The target is RNA 2',3'-cyclic phosphodiesterase from Chloroflexota.

Target sequence: MTADRPPNEGASKQLRLFVAIELPEATMRALIETTAALRRVAPDDAVRWVRPEGIHLTLQFLGATDEDRVPLIHTALRLAVRDIAPFDVAPAGVGSFGGRANLRVVWVGLGDDGGALAELADRVQTATEPLGYAREQRTFNAHLTLGRVREGASRDDRARLHDALARFDAPPIPSFHVERVSLMRSTLGRGGAVYEQLGAHPLAGVEA

Starting nanobody, numbered sequentially along the chain: EVQLVESGGGLVQAGGSLRLSCVASGITLEGVFLAWYRQPPGNERDWVATIHDDKILYADSVKGRFTVSRDNAKNTLYLQMNSLEPEDTATYYCWDLQNQIWGQGTLVTVSS

The two are predicted to dock like this:
């Protein structure tokens, strides 16, 4: 941990940042239940499960960022979202990234029937691009990461997890209201990534 | 109505210099997030440089060769381009983050 001394010049530390939608408490409770159910069917020690308070919808990963750039990012985000109306999002079941032998991530999918999440993600990236953050070239895939398969997990464990996910009957997860985006900081702790909100920016548009 | 109009493009030999201007109307440029982008022929637009207040950021490909400045009295954003290379050939645009408005662009051609 570095002491925060105000310098005369622009000395700054690097922060690991991303832009996300944070989840309401009811959604978090439902995801805790879903994760608990998944842990009962997953191979022992194959998955590093995300702490419940760390589950979020990532809109853009910014990566290593000079601390003195944070005010610019806040201004860009505020301008990007202020004319977007809030909207609802419905979870769409449990899925995974990776093939049967190379499964890497377990997640809950999110429905995006009108494209509102994809549009919001695009607005965020358009606003941060002139701050030096490259646009993601892959199609936006809205999801809530529940766990990551450990680097050392065997091919057999990955295949067993994959097959378990195919049979998994997820408990209900309520829809949630998207009304702001947050600038988030990530730090590595002993139990995985720890997240801190640096600020939030409301979707202040007028509903149609 | 907010408008951005770029000028100063043209043909220049490699190693040469060129100064682009972006004149704004309908807004005051002081304190606004403004950026230069460029679109090489047949390619997508690439970010070049940004100015907001006294903070200036450059893409790595132009750092040390290009300089952004703003003249608030003339409501004009400038891009000074030095040591031009053929890969700098593009249509250059200025962009206003707040209004999400592009200028019409000005063509820069760098000959070898």
């Amino acid at each position: 941990m570095t002491a925060d001394r105000p310098p005369n010049e622009g000395a700054s530390k690097q922060l690991r940042l991303f832009v996300a939608i944070e989840l309401p408490e009811a959604t978090m409770r439902a995801l805790i239940e879903t994760t608990a159910a998944l842990r009962r069917v997953a191979p022992d020690d194959a998955v590093r499960w995300v702490r419940p308070e760390g589950i979020h919808l990532t809109l853009q990963f910014l990566g290593a960022t000079d601390e003195d750039r944070v005010p610019l990012i806040h201004t860009a985000l505020r301008l990007a979202v202020r004319d977007i109306a809030p909207f609802d999002v419905a979870p769409a079941g449990v899925g995974s990234f990776g093939g049967r032998a190379n499964l890497r991530v377990v997640w809950v999918g999110l429905g995006d029937d009108g494209g509102a999440l994809a549009e919001l993600a695009d607005r965020v990236q358009t606003a941060t691009e002139p701050l030096g953050y490259a646009r993601e070239q892959r199609t936006f895939n809205a999801h809530l990461t529940l766990g990551r398969v450990r680097e050392g997990a065997s091919r057999d464990d990955r295949a067993r997890l994959h097959d378990a996910l195919a049979r998994f009957d997820a408990p209900p997860i309520p829809s949630f209201h998207v009304e702001r985006v947050s600038l988030m900081r990530s730090t590595l702790g002993r139990g995985g990534a720890v997240y801190e909100q640096l600020g939030a920016h409301p979707l202040a548009g007028v509903e149609a | 109505e907010v408008q951005l109009v770029e000028s100063g493009g043209g043909l220049v030999q490699a190693g040469g210099s060129l100064r682009l201007s972006c004149v704004a109307s309908g807004i005051t440029l002081e304190g606004v997030f403004l950026a230069w982008y460029r679109q090489p022929p047949g390619n997508e637009r690439d970010w070049v440089a940004t100015i907001h207040d006294d903070k200036i950021l450059y893409a790595d490909s132009v750092k040390g060769r290009f300089t952004v400045s703003r003249d608030n009295a003339k409501n004009t954003l400038y891009l000074q381009m030095n040591s031009l290379e053929p890969e700098d050939t593009a249509t250059y645009y200025c962009w206003d983050l707040q209004n999400q408005i592009w200028g019409q662009g000005t063509l820069v051609t760098v000959s070898s």

All structures and effects on binding described here are computed from a prediction model's view of the interface, and none is measured.

## Trial 1: H52Y/Q98N

H52Y/Q98N is predicted to strengthen binding over the starting design. In CDR2, His52 rests against target Leu72, and the longer tyrosine keeps that contact while reaching Thr75 on the same helix. In CDR3, Asn98 lies against target Leu79 as the glutamine did and adds a backbone hydrogen bond with target Arg82. Either gain could account for the result, and both replacements are carried forward.

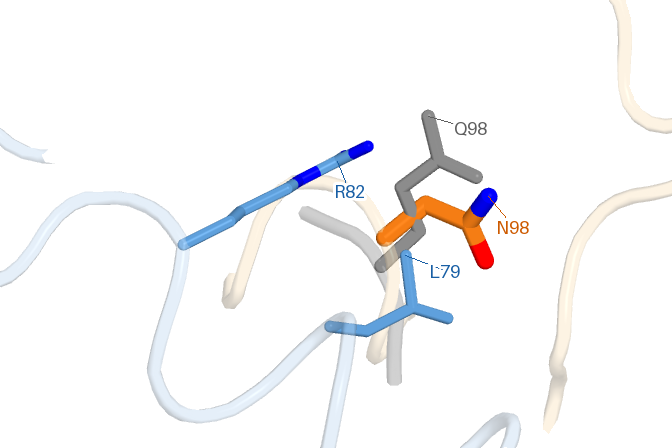
Q98N beside target Leu79 and Arg82, with the old side chain in gray, the new one in orange and target residues in blue. In every panel, a dashed line is a polar contact in that particular model; only those that persist from model to model count as bonds in the text.

## Trial 2: D54E/I56T/Q100R

The calculation favors D54E/I56T/Q100R, and all three are kept. CDR2 positions 54 and 56 have no consistent target partner before or after. In CDR3, Gln100 hydrogen-bonds to target Arg123; arginine gives up that bond but stays alongside and forms a salt bridge with target Asp83. The bridge plausibly outweighs the nearby like charge and the lost contact between binder Phe33 and target Ala76, though Q100R is not tested alone.

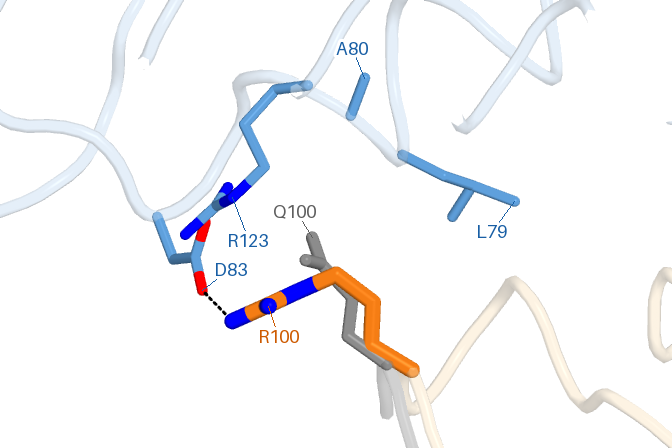
Q100R with target Leu79, Ala80, Asp83 and Arg123.

## Trial 3: L57V/R100I

L57V/R100I is expected to reduce affinity sharply and is dropped. Leu57 in CDR2 sits against target Leu131, which the shorter valine only grazes. Ile100 has no charge to offer target Asp83 and hardly reaches Arg123. Framework Tyr37 also loses its hydrogen bond and packing with target Glu129, so the damage seems to spread beyond the replaced residues.

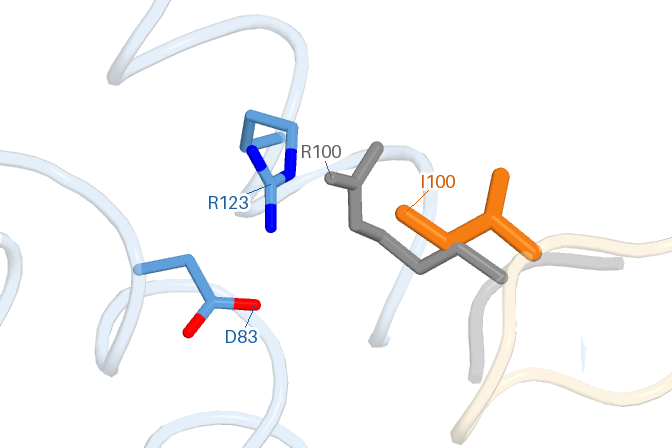
R100I with target Asp83 and Arg123.

## Trial 4: Y52N/L97G

With Y52N/L97G, predicted binding is far weaker, and the best design so far stands. The variant cannot be placed reliably on the target, so only the old contacts offer clues. Tyr52 covers target Leu72 and Thr75, while Leu97 in CDR3 fills a hydrophobic patch of target Ala76, Leu79 and Ala127. Shrinking both probably removes too much nonpolar surface.

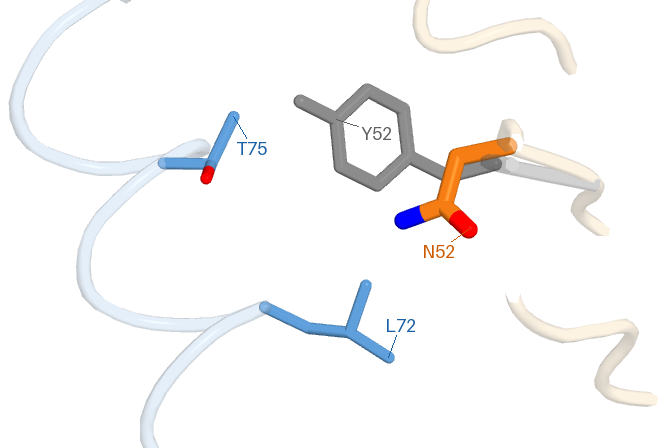
Y52N laid onto the earlier design's pose, near target Leu72 and Thr75.

## Trial 5: Y52Q/W95F/R100E

Y52Q/W95F/R100E is strongly disfavored by the calculation and set aside. Gln52 loses the tyrosine's contacts, and Phe95 in CDR3 loses the tryptophan's light touch on target Thr126. Glu100 gives up the salt bridge and would presumably repel target Asp83. The nanobody shifts, with its Phe33 moving from target Pro130 to Leu72 and its Tyr37 leaving target Glu129.

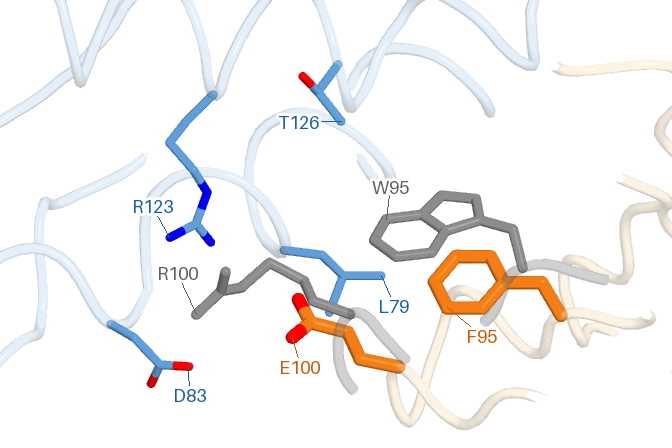
R100E and W95F with target Leu79, Asp83, Arg123 and Thr126.

## Trial 6: F33E/Y52G

F33E/Y52G is predicted to be very harmful and is not kept. No trustworthy model of the complex emerges. In the best design so far, Phe33 of CDR1 lies on target Pro130 and Leu131, a nonpolar surface likely to suit a carboxylate poorly. Glycine at 52 meanwhile removes the ring that meets target Leu72 and Thr75.

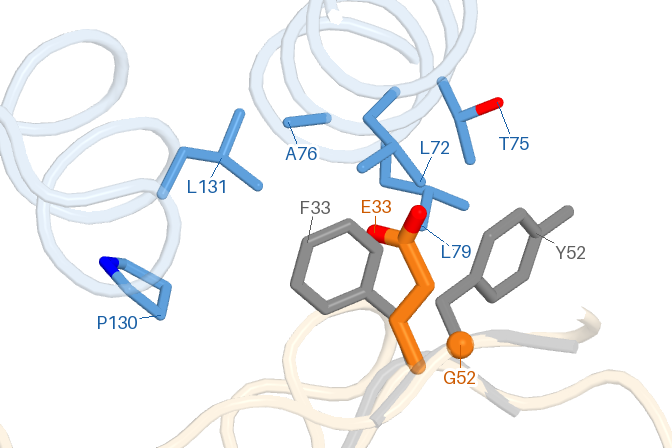
F33E and Y52G laid onto the earlier design's pose, near target Leu72, Thr75, Pro130 and Leu131.

## Trial 7: F33Y/L97I/R100K

F33Y/L97I/R100K is expected to hurt badly and is discarded. Each replacement is conservative, yet together they leave the binding mode uncertain. Tyr33 may bring a hydroxyl to a nonpolar surface, the beta-branched Ile97 may fit the leucine's niche poorly, and Lys100 offers fewer hydrogen-bonding options than arginine. The trial cannot separate these possibilities.

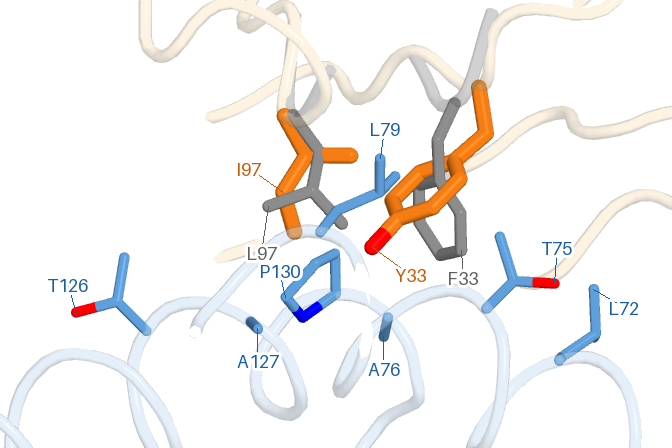
F33Y and L97I laid onto the earlier design's pose, near target Ala76, Leu79, Ala127 and Pro130.

## Trial 8: V32L/F33L

V32L/F33L is expected to enhance affinity, and both replacements join the best design so far. Position 32 in CDR1 makes no lasting target contact as either residue. Leu33 keeps the phenylalanine's contact with target Pro130 but loses Leu131, and binder Lys55 comes away from target Leu72. The contacts do not explain the gain; a better-seated CDR1 loop is only a guess.

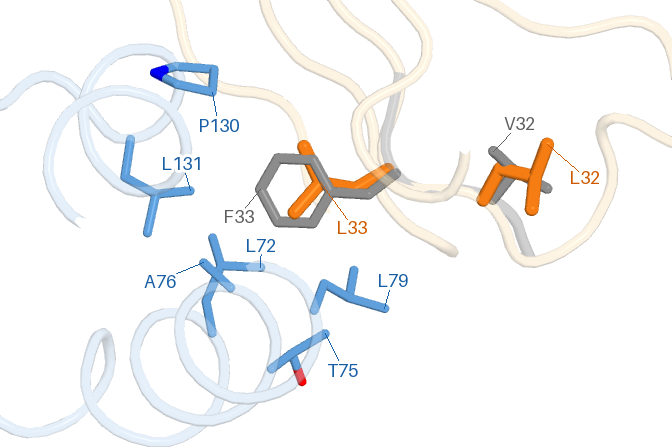
F33L and V32L with target Leu72, Ala76, Pro130 and Leu131.

## Trial 9: T56Y/N98W

Predicted binding is much weaker with T56Y/N98W, so neither is retained. Position 56 still has no regular partner. Trp98 preserves the asparagine's interactions and also reaches target Thr75, which binder Tyr52 now loses. Binder Leu33 and Arg100 pick up new contacts, but Arg100 stops packing against target Arg123, and framework Trp47 loses its hydrogen bond to the target Pro130 backbone. The bulky indole may be unsettling the existing fit.

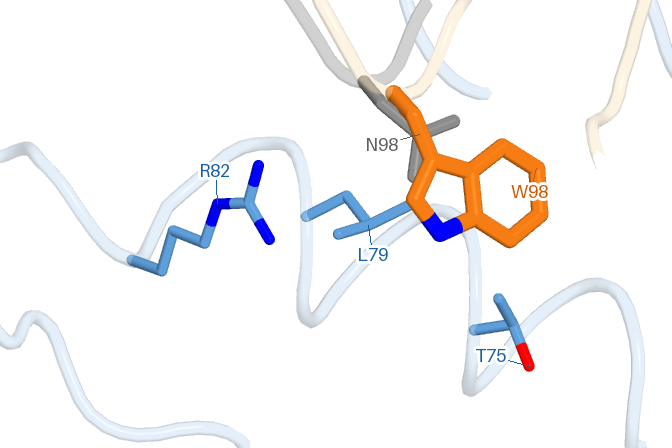
N98W with target Thr75, Leu79 and Arg82.

## Trial 10: Y52R/L57W

The calculation heavily disfavors Y52R/L57W, and the pair is dropped. The nanobody's position is too uncertain to read new contacts. Both original side chains lie on target leucines, Tyr52 on Leu72 and Leu57 on Leu131. A charge at the first site, a much larger ring at the second, or both could spoil that hydrophobic packing.

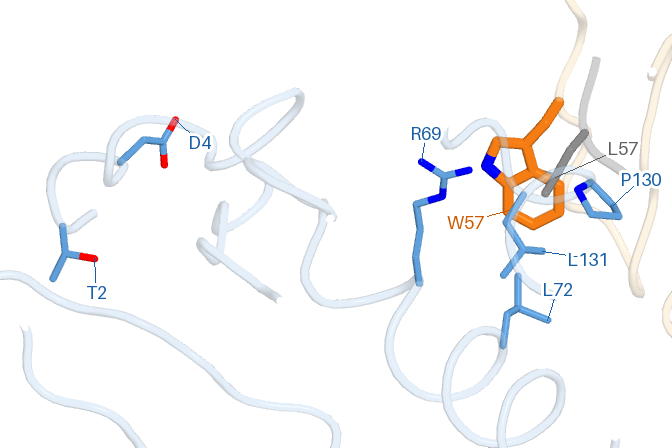
L57W with target Arg69, Leu72, Pro130 and Leu131.

## Trial 11: Y52N/T56R/R100K

Y52N/T56R/R100K is predicted to be highly harmful and goes no further. Asn52 holds target Leu72 but loses Thr75, Arg56 reaches target Asp4, and Lys100 keeps the bridge to target Asp83 while bonding to the Leu79 backbone. The nanobody moves, and its Lys55 pairs with target Asp68. However, binder Leu33, Tyr37 and Leu97 lose packing against target Pro130, Glu129 and Ala76, respectively, although Leu97 picks up Pro130. The new polar contacts apparently fail to compensate.

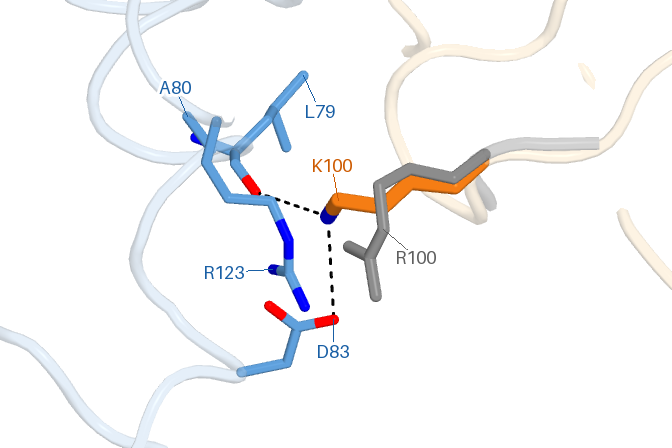
R100K with target Leu79, Ala80, Asp83 and Arg123.

## Trial 12: L57V/L97N/R100N

L57V/L97N/R100N is expected to reduce affinity greatly and is rejected. There is no dependable placement to inspect, but the old contacts suggest why. Valine shortens the reach toward target Leu131, Asn97 offers a polar amide to the hydrophobic patch around target Leu79, and neutral Asn100 cannot form a salt bridge with target Asp83.

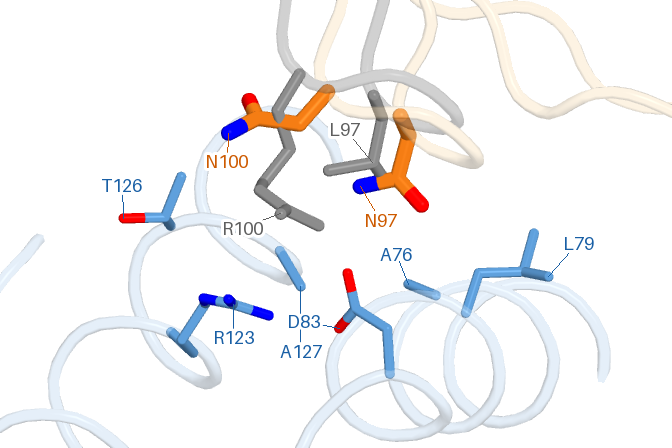
L97N and R100N with target Ala76, Leu79, Asp83, Arg123 and Ala127.

## Trial 13: Y58K/R100S

Y58K/R100S makes predicted binding far weaker, leaving the best design so far unchanged. Neither tyrosine nor lysine at CDR2 position 58 consistently meets the target. Ser100 loses both target Asp83 and Arg123, while binder Lys55 gains a hydrogen bond to the target Asp68 backbone. Losing the arginine is the more visible explanation, though Tyr58 could matter to the nanobody's own fold.

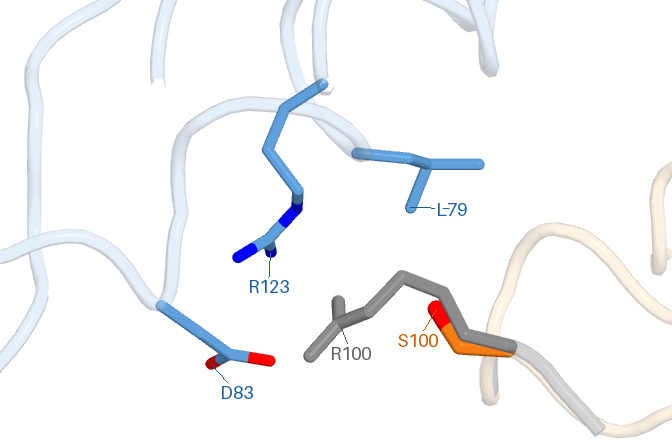
R100S with target Leu79, Asp83 and Arg123.

## Trial 14: Y52T/K55E/Y58L

Y52T/K55E/Y58L is expected to hurt severely and is not adopted. The modelled complex is unreliable. Threonine is probably too short to span target Leu72 and Thr75 as Tyr52 does. Lys55 in CDR2 only brushes target Asp68, but glutamate there could bring like charges together. Tyr58 has no stable target contact to lose.

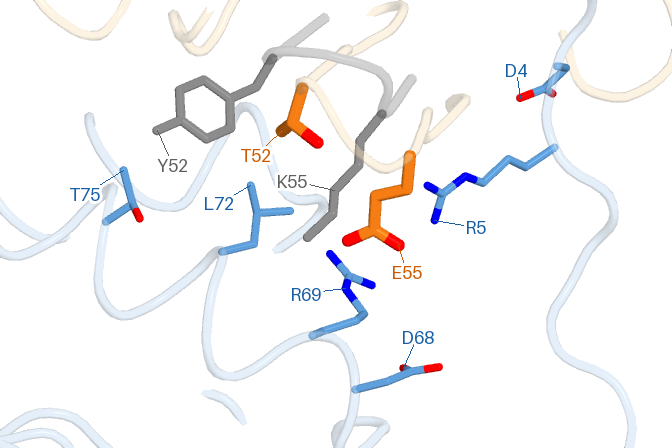
K55E and Y52T with target Asp68, Arg69, Leu72 and Thr75.

## Trial 15: L57P/Y58Q/N98P

L57P/Y58Q/N98P is disfavored by a wide margin in the calculation and is abandoned. No clear binding mode is found. Proline restricts the backbone and removes its amide hydrogen, so it could distort CDR2 where Leu57 meets target Leu131, and CDR3 where Asn98 makes its backbone hydrogen bond with target Arg82.

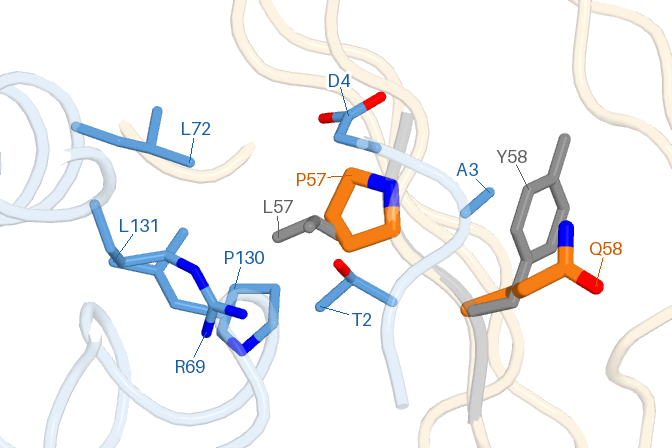
L57P and Y58Q laid onto the earlier design's pose, near target Arg69, Leu72, Pro130 and Leu131.

## Trial 16: L57H/N98W

For L57H/N98W, predicted binding is much weaker, and neither replacement stays. The new contacts cannot be assigned with confidence. Histidine is flatter and more polar than leucine, and likely a poorer partner for target Leu131. Trp98 also accompanies the loss in trial 9, which casts suspicion on it without isolating its effect.

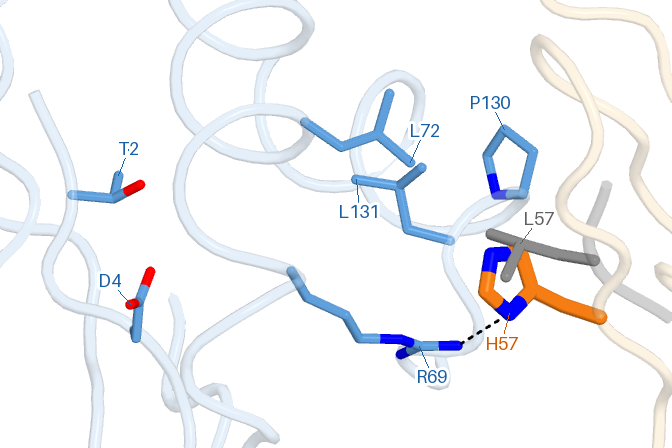
L57H with target Arg69, Leu72, Pro130 and Leu131.

## Trial 17: L57M/N98L

L57M/N98L is predicted to be very harmful and is left out. Met57 keeps target Leu131 and adds Arg69 and Leu72, and binder Trp95 settles against target Thr126. Leu98, however, only skims target Leu79 and Arg82, and the backbone hydrogen bond is gone. That loss may outweigh the added packing, or the flexible methionine may carry a cost of its own.

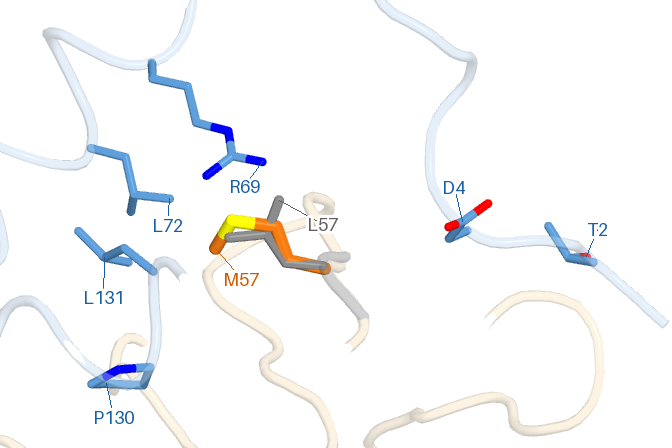
L57M with target Arg69, Leu72, Pro130 and Leu131.

## What the predictions favor

The best design overall comes from trial 8. It carries V32L/F33L/H52Y/D54E/I56T/Q98N/Q100R, its interface is modelled with confidence, and its predicted binding is far stronger than that of the starting nanobody.

Final sequence: EVQLVESGGGLVQAGGSLRLSCVASGITLEGLLLAWYRQPPGNERDWVATIYDEKTLYADSVKGRFTVSRDNAKNTLYLQMNSLEPEDTATYYCWDLNNRIWGQGTLVTVSS

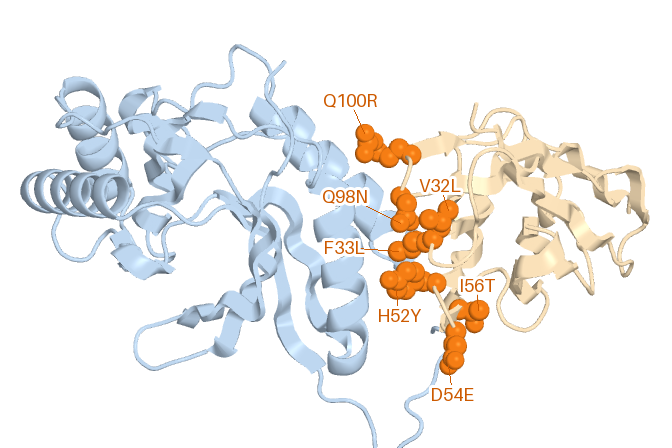
The final complex, with the target in pale blue, the binder in pale orange and side chains that differ from the start as orange spheres.

The predictions favor a binder that covers the target's exposed hydrophobic helical surface with closely fitting side chains. That means tyrosine at 52 across target Leu72 and Thr75, leucine at 97 among target Ala76, Leu79 and Ala127, and leucines at 33 and 57 against target Pro130 and Leu131, respectively.

Polar contacts complete the interface. Binder Tyr37 hydrogen-bonds to target Glu129, and binder Trp47 and Thr50 to the target Pro130 backbone, although none of these three is varied. In CDR3, the favored combination is a compact asparagine at 98, beside target Leu79 and Arg82, and an arginine at 100 that pairs with target Asp83.

Because replacements always come in groups, these preferences are inferences. The calculation disfavors designs that shrink or charge position 52, replace the leucine at 57 or 97, put a large hydrophobic residue or proline at 98, or exchange Arg100, even for lysine. Extra contacts are a poor guide on their own, since several variants gain some while disturbing others and are predicted to bind far more weakly.